Designing an antibody Fv against Outer membrane protein H

The target was Outer membrane protein H from an uncultured Thiotrichaceae bacterium.

Target sequence: MNKLYNLALGHLSKHIRTSWLASFGSALLASLLFWNAVDSVQADTSDGQYRFAVVKMSVILNQSPQAEAASDTLRQRYVMREEALATEQVAIQQAEENFRQKQRATPADELAKLESQLRIRQRNLKRNREDLREEVRVAKDQALSDLKKNVSFAIEAIRQQEQIDIIFRESDYLVSSKRVDITTKVLAYLHEQFNDQNESPESDATSKED

Starting heavy and light chains, each numbered sequentially: VH: EVQLVQSGPELKKPGASVKVSCKASGYTFEIYAINWVRQAPGQGLEWMGWILTYSGKTTYADDFKGRFVFSLDTSVSTAYLQISSLKAEDTAVYYCERDGPGDNWGQGTLVTVSS VL: DIQVTQSPSSLSASVGDRVTITCITSTDVRIRMNWYQQKPGKVPKLLISGASRLQPGVPSRFSGSGSGTDFTLTISSLQPEDVATYYCLQAYGRPRTFGQGTKVEIK

Computed backbone of the complex, before any changes:
């Protein structure tokens, strides 16, 4: 806390203590020392104004560049597997038509074998679609969890920078003034963090080769 | 409605200075960076750099370090591009663009440098 | 700087043709590639962000693909209103870098 304030009070207390303790004993000095200690503690803890803020998490999660980047990455990861499943669907449809066209010209045991193989492909396609849906769901949940962690770090950074004691989500209050709403500051922080972290490795070697 | 409105065309002599403005409206100015993009007549687009509107931090592409200065006046939600010691090759359209969701460009400012 | 090589520099195609424009970067830019359309005398218009995210109001005949260093813009069925110059922009590295542009014309 204020070292000059404590040093000054300590100096005064020392002078008073020397004078009074020599004459009257420690009771008077104890009250002066207590008064200085209480003042110092009150100065540190007597900022009885808690600083509050509110944040609109839905706005941050929808408008942050980290959210857009995560969504784009998920789309890229799974688009090729979706295309592969669509290709297998078309191939199965063609195999079904070929099976119908060959029914009369194919021996019964060979026809049963072809039908069984087609049924297996259909079952595998259904299973692969279900597996992909679950993988996408799990990946979306993980990306949201990671995004919330990044947003929490940004909120904590703003909390520290603005010396805020507690921050409420929009679901935790009914109304607020603009003065206590830090949504804009959090978004600005996230955009600047995103822009800063996307600096490429030093490209001097590449540009010097041009 | 998000709008970026730029200052009007400029005709300058070599060695002069010019300051192009880009006034934003319809959103919270401090959230999104402002990109500056140059297009010389008949030429392609060049990314000049950006200014982070919350912190004021700037990044310039190598060809634009020196004579080109980005600045802000957040009280009027406006970004500025200042070009000093103008050269004939600075003749171009200069765009501001919001670095955020959607597609928000200023209308462009033609700066012509001729003797 | 990350170099972006856009090809072709120009092309001429008939209405209904499939048109493909390619951008190749000197280093890995992940999926941070944007595509812009610019008609003469107009401001650029963002078509695609993040390599493949089609912007609202952009016709579905436009698509983007690629990651890393190789990126493609595709117009599945060229229309008369698609006559424009197209630019890619890598938005991963600093400075950000535009391709040289591809002028698309109708035969």

All structures and effects of edits described here were computed predictions, not measurements.

The first variant, heavy Tyr32→Val + light Arg94→Lys + light Arg96→Ile, had far lower predicted affinity than the starting design. Heavy Tyr32 had hydrogen-bonded to target Gln63 and packed against His191. Light Arg94 had bonded to the backbone of target Asn195 and formed a salt bridge with Glu199, while light Arg96 only grazed Asn195. The variant could not be placed reliably on the target, so its contacts were unknown.

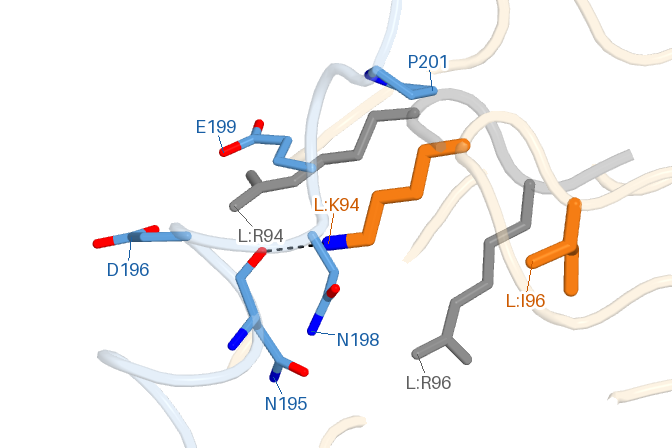
Light Arg94→Lys and Arg96→Ile near target Asn195, Asp196 and Glu199, with old side chains gray, new ones orange and target residues blue. Only one of the repeated predictions is pictured each time, with dashes for its possible hydrogen bonds; only those that persist from model to model count as bonds in the text.

Heavy Ile31→Val + heavy Tyr54→Ser was strongly disfavored by the calculation. Ile31, in CDR-H1, had rested against target Thr184, Leu187 and His191. Tyr54, in CDR-H2, had packed on target Ala188 and Glu192, with hydrogen bonds to Gln161 and Glu192. No dependable binding mode emerged. Both replacements were smaller, and lost packing at either site could have contributed.

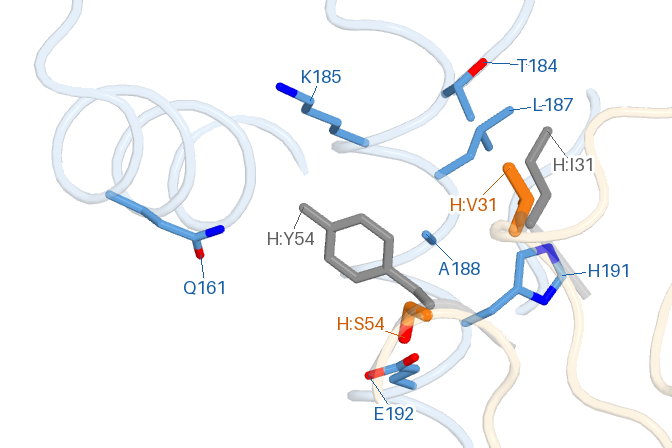
Heavy Tyr54→Ser and Ile31→Val, overlaid on the earlier pose, near target Thr184, Leu187, Ala188 and Glu192.

Predicted affinity fell sharply with light Thr27→Leu + light Arg53→Met. Thr27 had made no lasting contact, whereas Arg53, in CDR-L2, had hydrogen-bonded to target Ser71 and paired with Asp72, despite the like charge of nearby Arg75. The variant's placement was uncertain, but removing a positive charge beside an aspartate seemed the likelier cause.

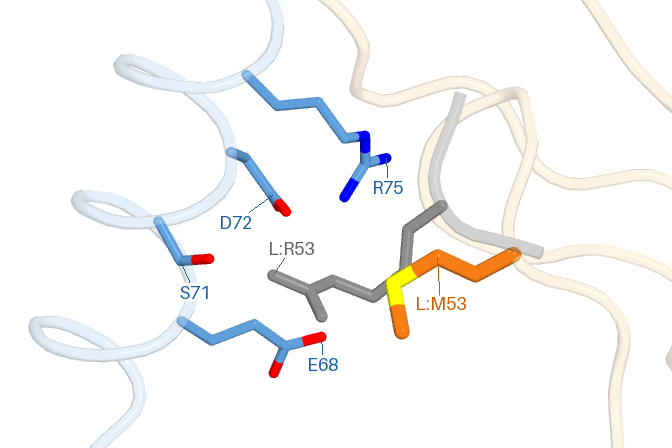
Light Arg53→Met near target Glu68, Ser71, Asp72 and Arg75.

With heavy Thr28→Asp + heavy Leu52→Tyr, predicted affinity rose markedly, and this variant became the current lead. Asp28 kept the threonine's packing on target Thr184 and added a hydrogen bond to it. Leu52 had only packed against target Glu192 and Asn195; Tyr52 also reached Asp196 and hydrogen-bonded to that residue and to the Glu192 backbone. A ring tipped with a hydroxyl plausibly suited this polar stretch of helix better than a purely aliphatic group. Elsewhere, heavy Asp99 gained a hydrogen bond to target Asn195 and light Tyr92 packed on Asn198, while heavy Tyr54 lost contact with Glu192.

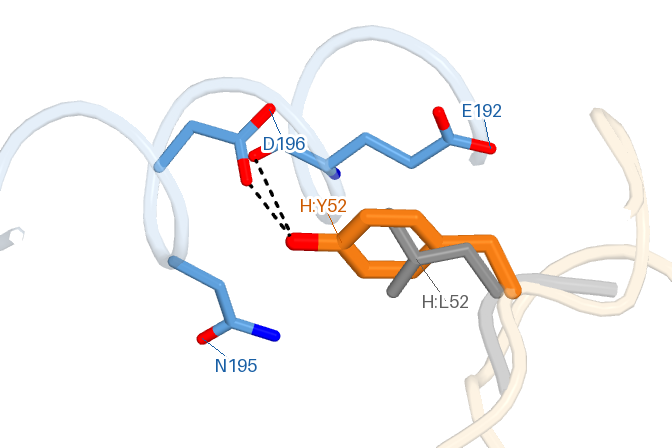
Heavy Leu52→Tyr near target Glu192, Asn195 and Asp196.

Heavy Tyr32→Phe + heavy Asp99→Ser + light Arg53→Gln was expected to reduce affinity greatly. In the current lead, heavy Tyr32 packed on target His191, Asp99 of CDR-H3 hydrogen-bonded to His191 and Asn195, and light Arg53 formed salt bridges with target Glu68 and Asp72. No credible complex was found. Glutamine, though polar, could not form those ion pairs, but the heavy edits may also have mattered.

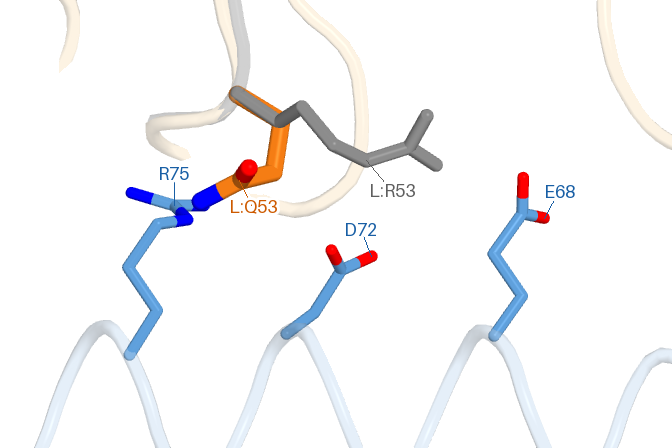
Light Arg53→Gln, overlaid on the earlier pose, near target Glu68, Asp72 and Arg75.

The calculation weighed heavily against light Arg32→Met + light Ser52→Trp + light Arg53→Leu. Arg32 had lain against target Phe194, Ser52 had hydrogen-bonded to Arg75, and Arg53 had engaged Glu68 and Asp72. The variant had no well-defined position on the target. Presenting hydrophobic side chains to a largely charged surface was a plausible reason.

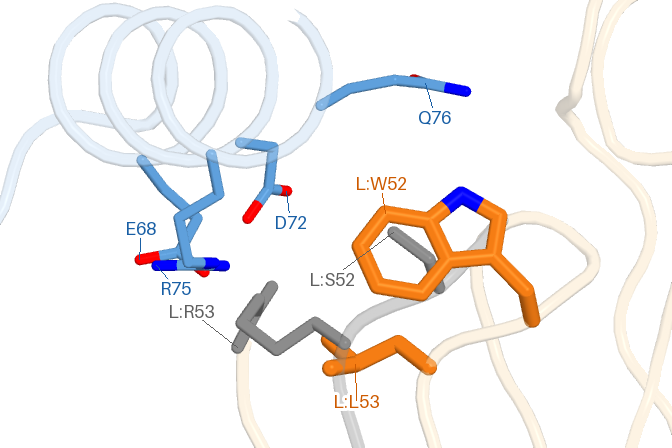
Light Arg53→Leu and Ser52→Trp near target Glu68, Asp72, Arg75 and Gln76.

For heavy Ile31→Asp + heavy Tyr54→Met + light Arg96→Leu, predicted affinity was much lower. Heavy Ile31 had packed on target Thr184 and Leu187, heavy Tyr54 on Lys185 and Ala188, and light Arg96 had hydrogen-bonded to Asn195. Without a trustworthy model the cause remained open, although a carboxylate is a poor partner for a leucine, and Leu96 had no side-chain donor to offer the asparagine.

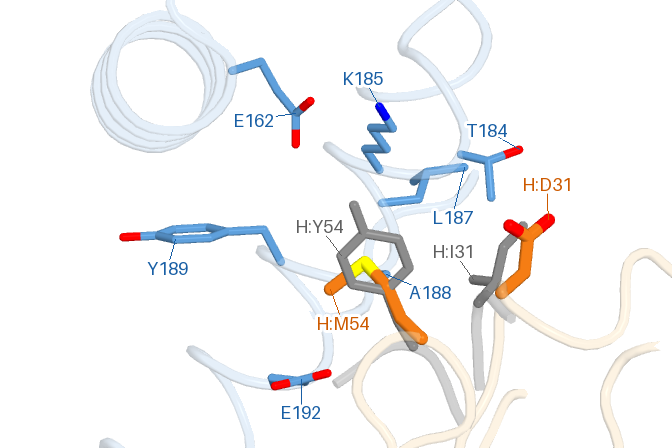
Heavy Tyr54→Met and Ile31→Asp, overlaid on the earlier pose, near target Thr184, Lys185, Leu187 and Ala188.

Heavy Asp28→Met + heavy Asp99→Asn + light Ser52→Thr left predicted affinity essentially unchanged, and the current lead was kept. Met28 still packed on target Thr184 but lost the hydrogen bond. Asn99 gave up the bonds to target His191 and Asn195, only brushing the latter, and light Thr52 traded a bond to Arg75 for packing on Gln76. Meanwhile, heavy Tyr54 bonded to target Gln161 and light Ile31 packed on Thr73. Either these gains offset the losses, or the lost bonds had contributed little.

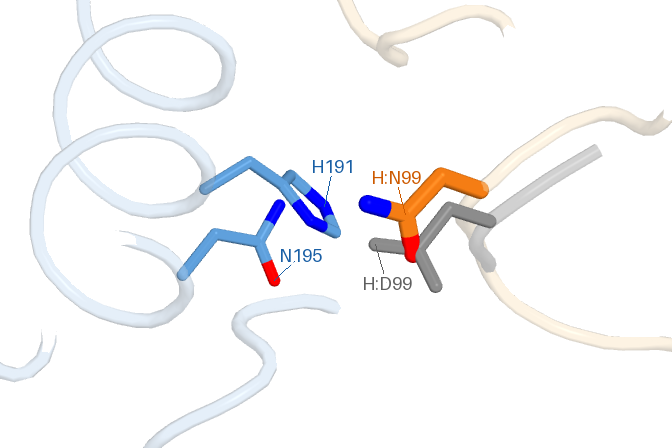
Heavy Asp99→Asn near target His191 and Asn195.

Predicted affinity fell with heavy Tyr52→Lys + light Tyr92→Ser. Lys52 formed salt bridges with target Asp196 and Glu199, but lacked the tyrosine's hydrogen bond to the Glu192 backbone and its packing on Asn195 and Asp196. Ser92 scarcely reached target Asn198. The Fv shifted, gaining some contacts through heavy Ile31 and Tyr54 but losing others through heavy Asp99 and light Arg32 and Arg53. Complementary charge apparently did not make up for removing the aromatic rings.

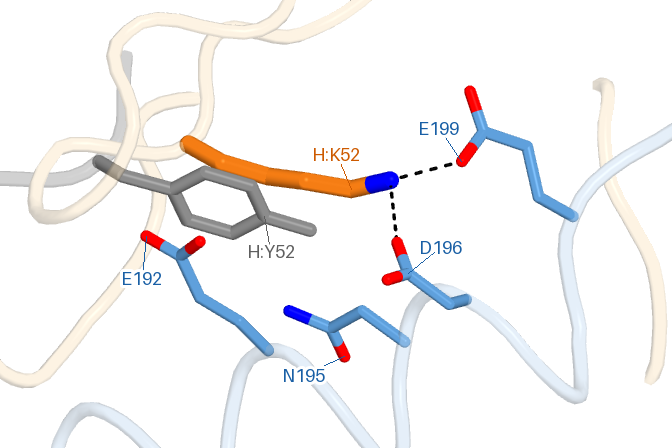
Heavy Tyr52→Lys near target Glu192, Asn195, Asp196 and Glu199.

Heavy Tyr54→Ser + light Met33→Phe + light Arg94→Lys was favored by the calculation and became the current lead. Ser54 exchanged packing on target Lys185 and Ala188 for a hydrogen bond to Glu192, whose carboxylate is a natural acceptor for a hydroxyl. Lys94, in CDR-L3, kept the salt bridge to target Asp196 but let go of Glu199. Neither Met33 nor Phe33 made steady target contact, so any effect there was probably indirect. Light Ile31 gained packing on target Thr73, and light Ser52 lost its bond to Arg75. Ser54 and Lys94 had each appeared in a strongly disfavored variant, suggesting that their companion edits or the earlier background had been responsible.

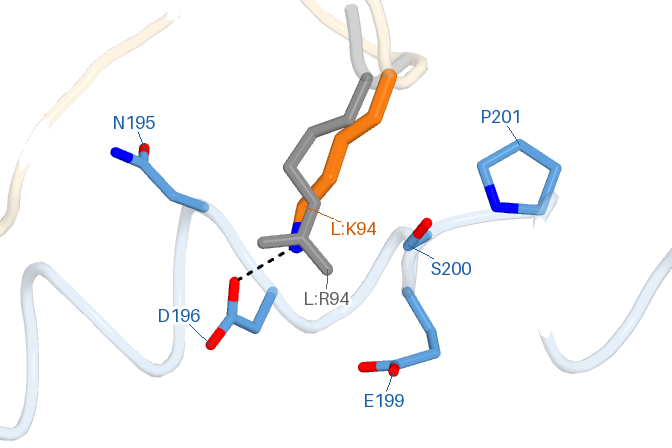
Light Arg94→Lys near target Asn195, Asp196 and Glu199.

Heavy Ser55→Arg + light Arg96→His was expected to reduce affinity. Arg55 turned the serine's hydrogen bond with target Glu192 into a salt bridge, and heavy Lys57 gained one with Asp196. His96, however, lost the arginine's bond to target Asn195 and made no stable contact. The shorter side chain may have fallen short of its partner, although a cost from the bulkier Arg55 could not be excluded.

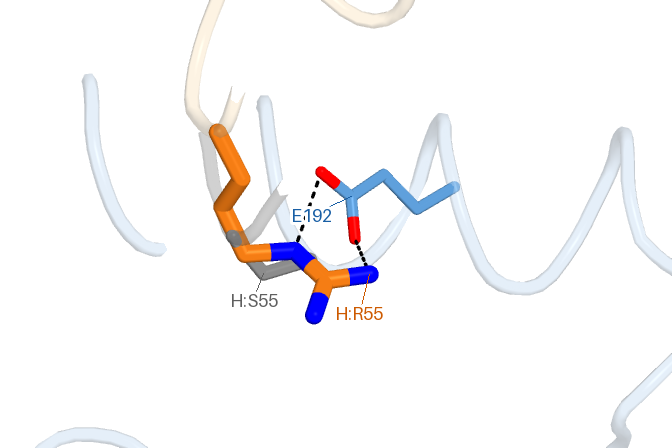
Heavy Ser55→Arg near target Glu192.

A steep drop in predicted affinity followed heavy Tyr52→Asn + heavy Asp99→Ser + light Ile31→Gly. Heavy Tyr52 had spanned target Glu192, Asn195 and Asp196, heavy Asp99 had bonded to His191 and Asn195, and light Ile31 had packed on Asp72 and Thr73. The complex could not be modelled with confidence. Every edit shortened a contacting side chain, so support was probably lost in several places at once.

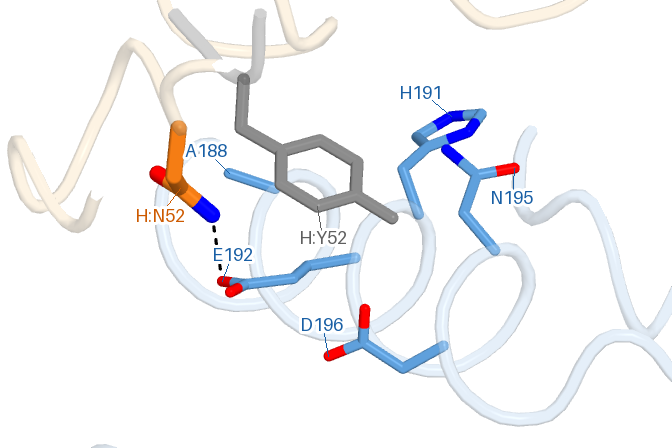
Heavy Tyr52→Asn near target His191, Glu192, Asn195 and Asp196.

Heavy Ile31→Tyr + heavy Asp99→His gave far lower predicted affinity. Larger rings replaced the isoleucine lying against target Thr184 and Leu187 and the aspartate bonded to His191 and Asn195. No convincing arrangement was obtained, and crowding at either site was possible. Smaller, charged and larger replacements for heavy Ile31 had now all been disfavored, though always alongside other edits.

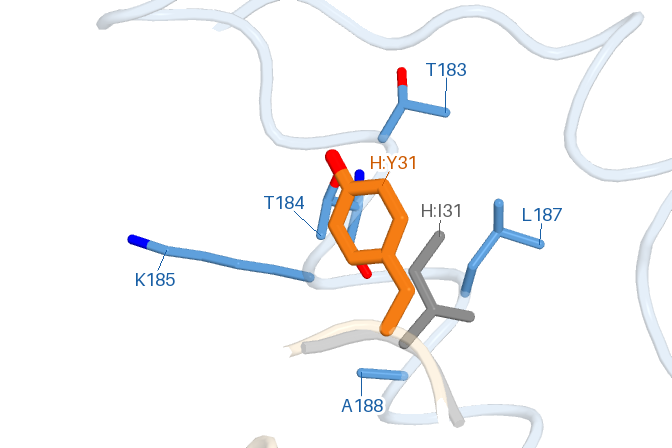
Heavy Ile31→Tyr, overlaid on the earlier pose, near target Thr184, Leu187 and Ala188.

Heavy Tyr52→Leu + light Arg32→Trp was likewise strongly disfavored by the calculation, and its binding mode was unresolved. Leucine could not reproduce the hydrogen bond from heavy Tyr52 to target Asp196, and tryptophan put a rigid ring where flexible light Arg32 had packed on Phe194. Because the starting design had docked with heavy Leu52, Trp32 may have added a penalty of its own.

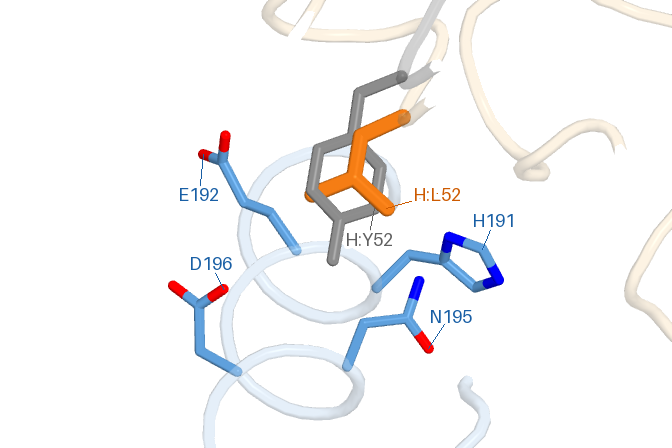
Heavy Tyr52→Leu near target His191, Glu192, Asn195 and Asp196.

Predicted affinity was lower for heavy Tyr32→Thr + heavy Trp50→Ser. Thr32 still packed on target His191, but Ser50 lost the tryptophan's contact with Asn195, and heavy Ser54 and Ser55 lost their bonds to Glu192. New contacts from heavy Lys57 to target Asp196, light Ser52 to Arg75 and light Lys94 to Asn195 evidently did not compensate. The large indole may have both covered Asn195 and helped position CDR-H2.

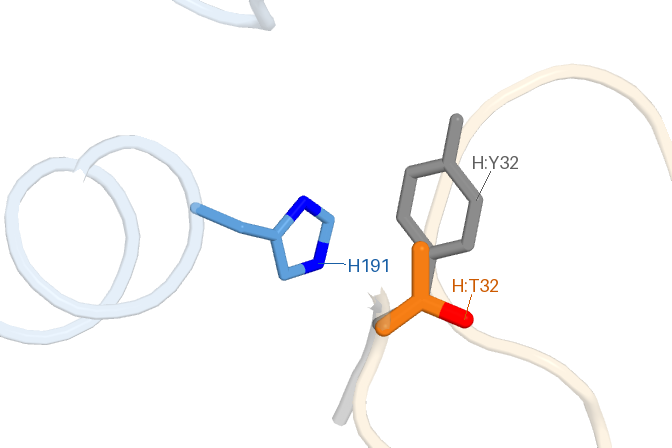
Heavy Tyr32→Thr near target His191.

The best design overall carried heavy Thr28→Asp + heavy Leu52→Tyr + heavy Tyr54→Ser + light Met33→Phe + light Arg94→Lys. Its predicted affinity was far higher than that of the starting design, although its interface was modelled with only moderate confidence.

Final sequences: VH: EVQLVQSGPELKKPGASVKVSCKASGYDFEIYAINWVRQAPGQGLEWMGWIYTSSGKTTYADDFKGRFVFSLDTSVSTAYLQISSLKAEDTAVYYCERDGPGDNWGQGTLVTVSS VL: DIQVTQSPSSLSASVGDRVTITCITSTDVRIRFNWYQQKPGKVPKLLISGASRLQPGVPSRFSGSGSGTDFTLTISSLQPEDVATYYCLQAYGKPRTFGQGTKVEIK

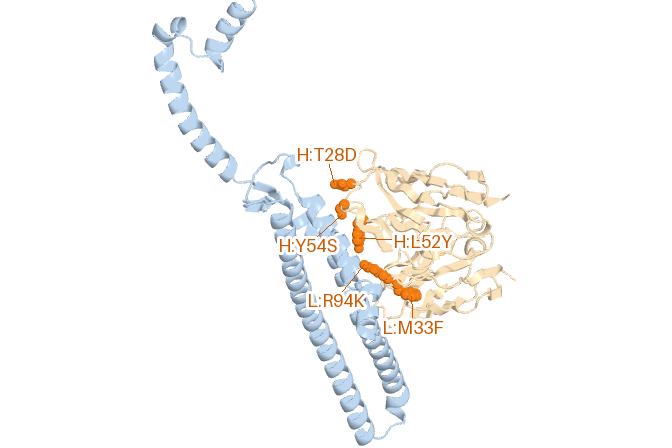
The final complex, with the target pale blue, the binder pale orange and side chains that differ from the start as orange spheres.

Because edits always came in groups, the preferences at individual positions remained inferences. Along the target helix from Thr184 to Asp196, the predictions favored close packing combined with hydrogen bonds. That meant isoleucine at heavy 31 against Thr184 and Leu187, and aromatic side chains at heavy 32, 50 and 52 against His191, Asn195 and Asp196, with a tyrosine hydroxyl at 52. Small hydroxyl side chains at heavy 54 and 55 suited target Glu192. Aspartates at heavy 28 and 99 supplied hydrogen bonds, though methionine and asparagine, respectively, were tolerated in one variant.

From the light chain, the predictions favored long, basic side chains: Arg53 for target Glu68 and Asp72, Lys94 for Asp196, Arg96 for Asn195 and Arg32 lying against Phe194. They disfavored variants that neutralized light Arg53, replaced light Arg32 or Arg96, altered heavy Ile31, or substituted the aromatics at heavy 32, 50 and 52. New salt bridges were not enough when existing packing or hydrogen bonds were given up with them.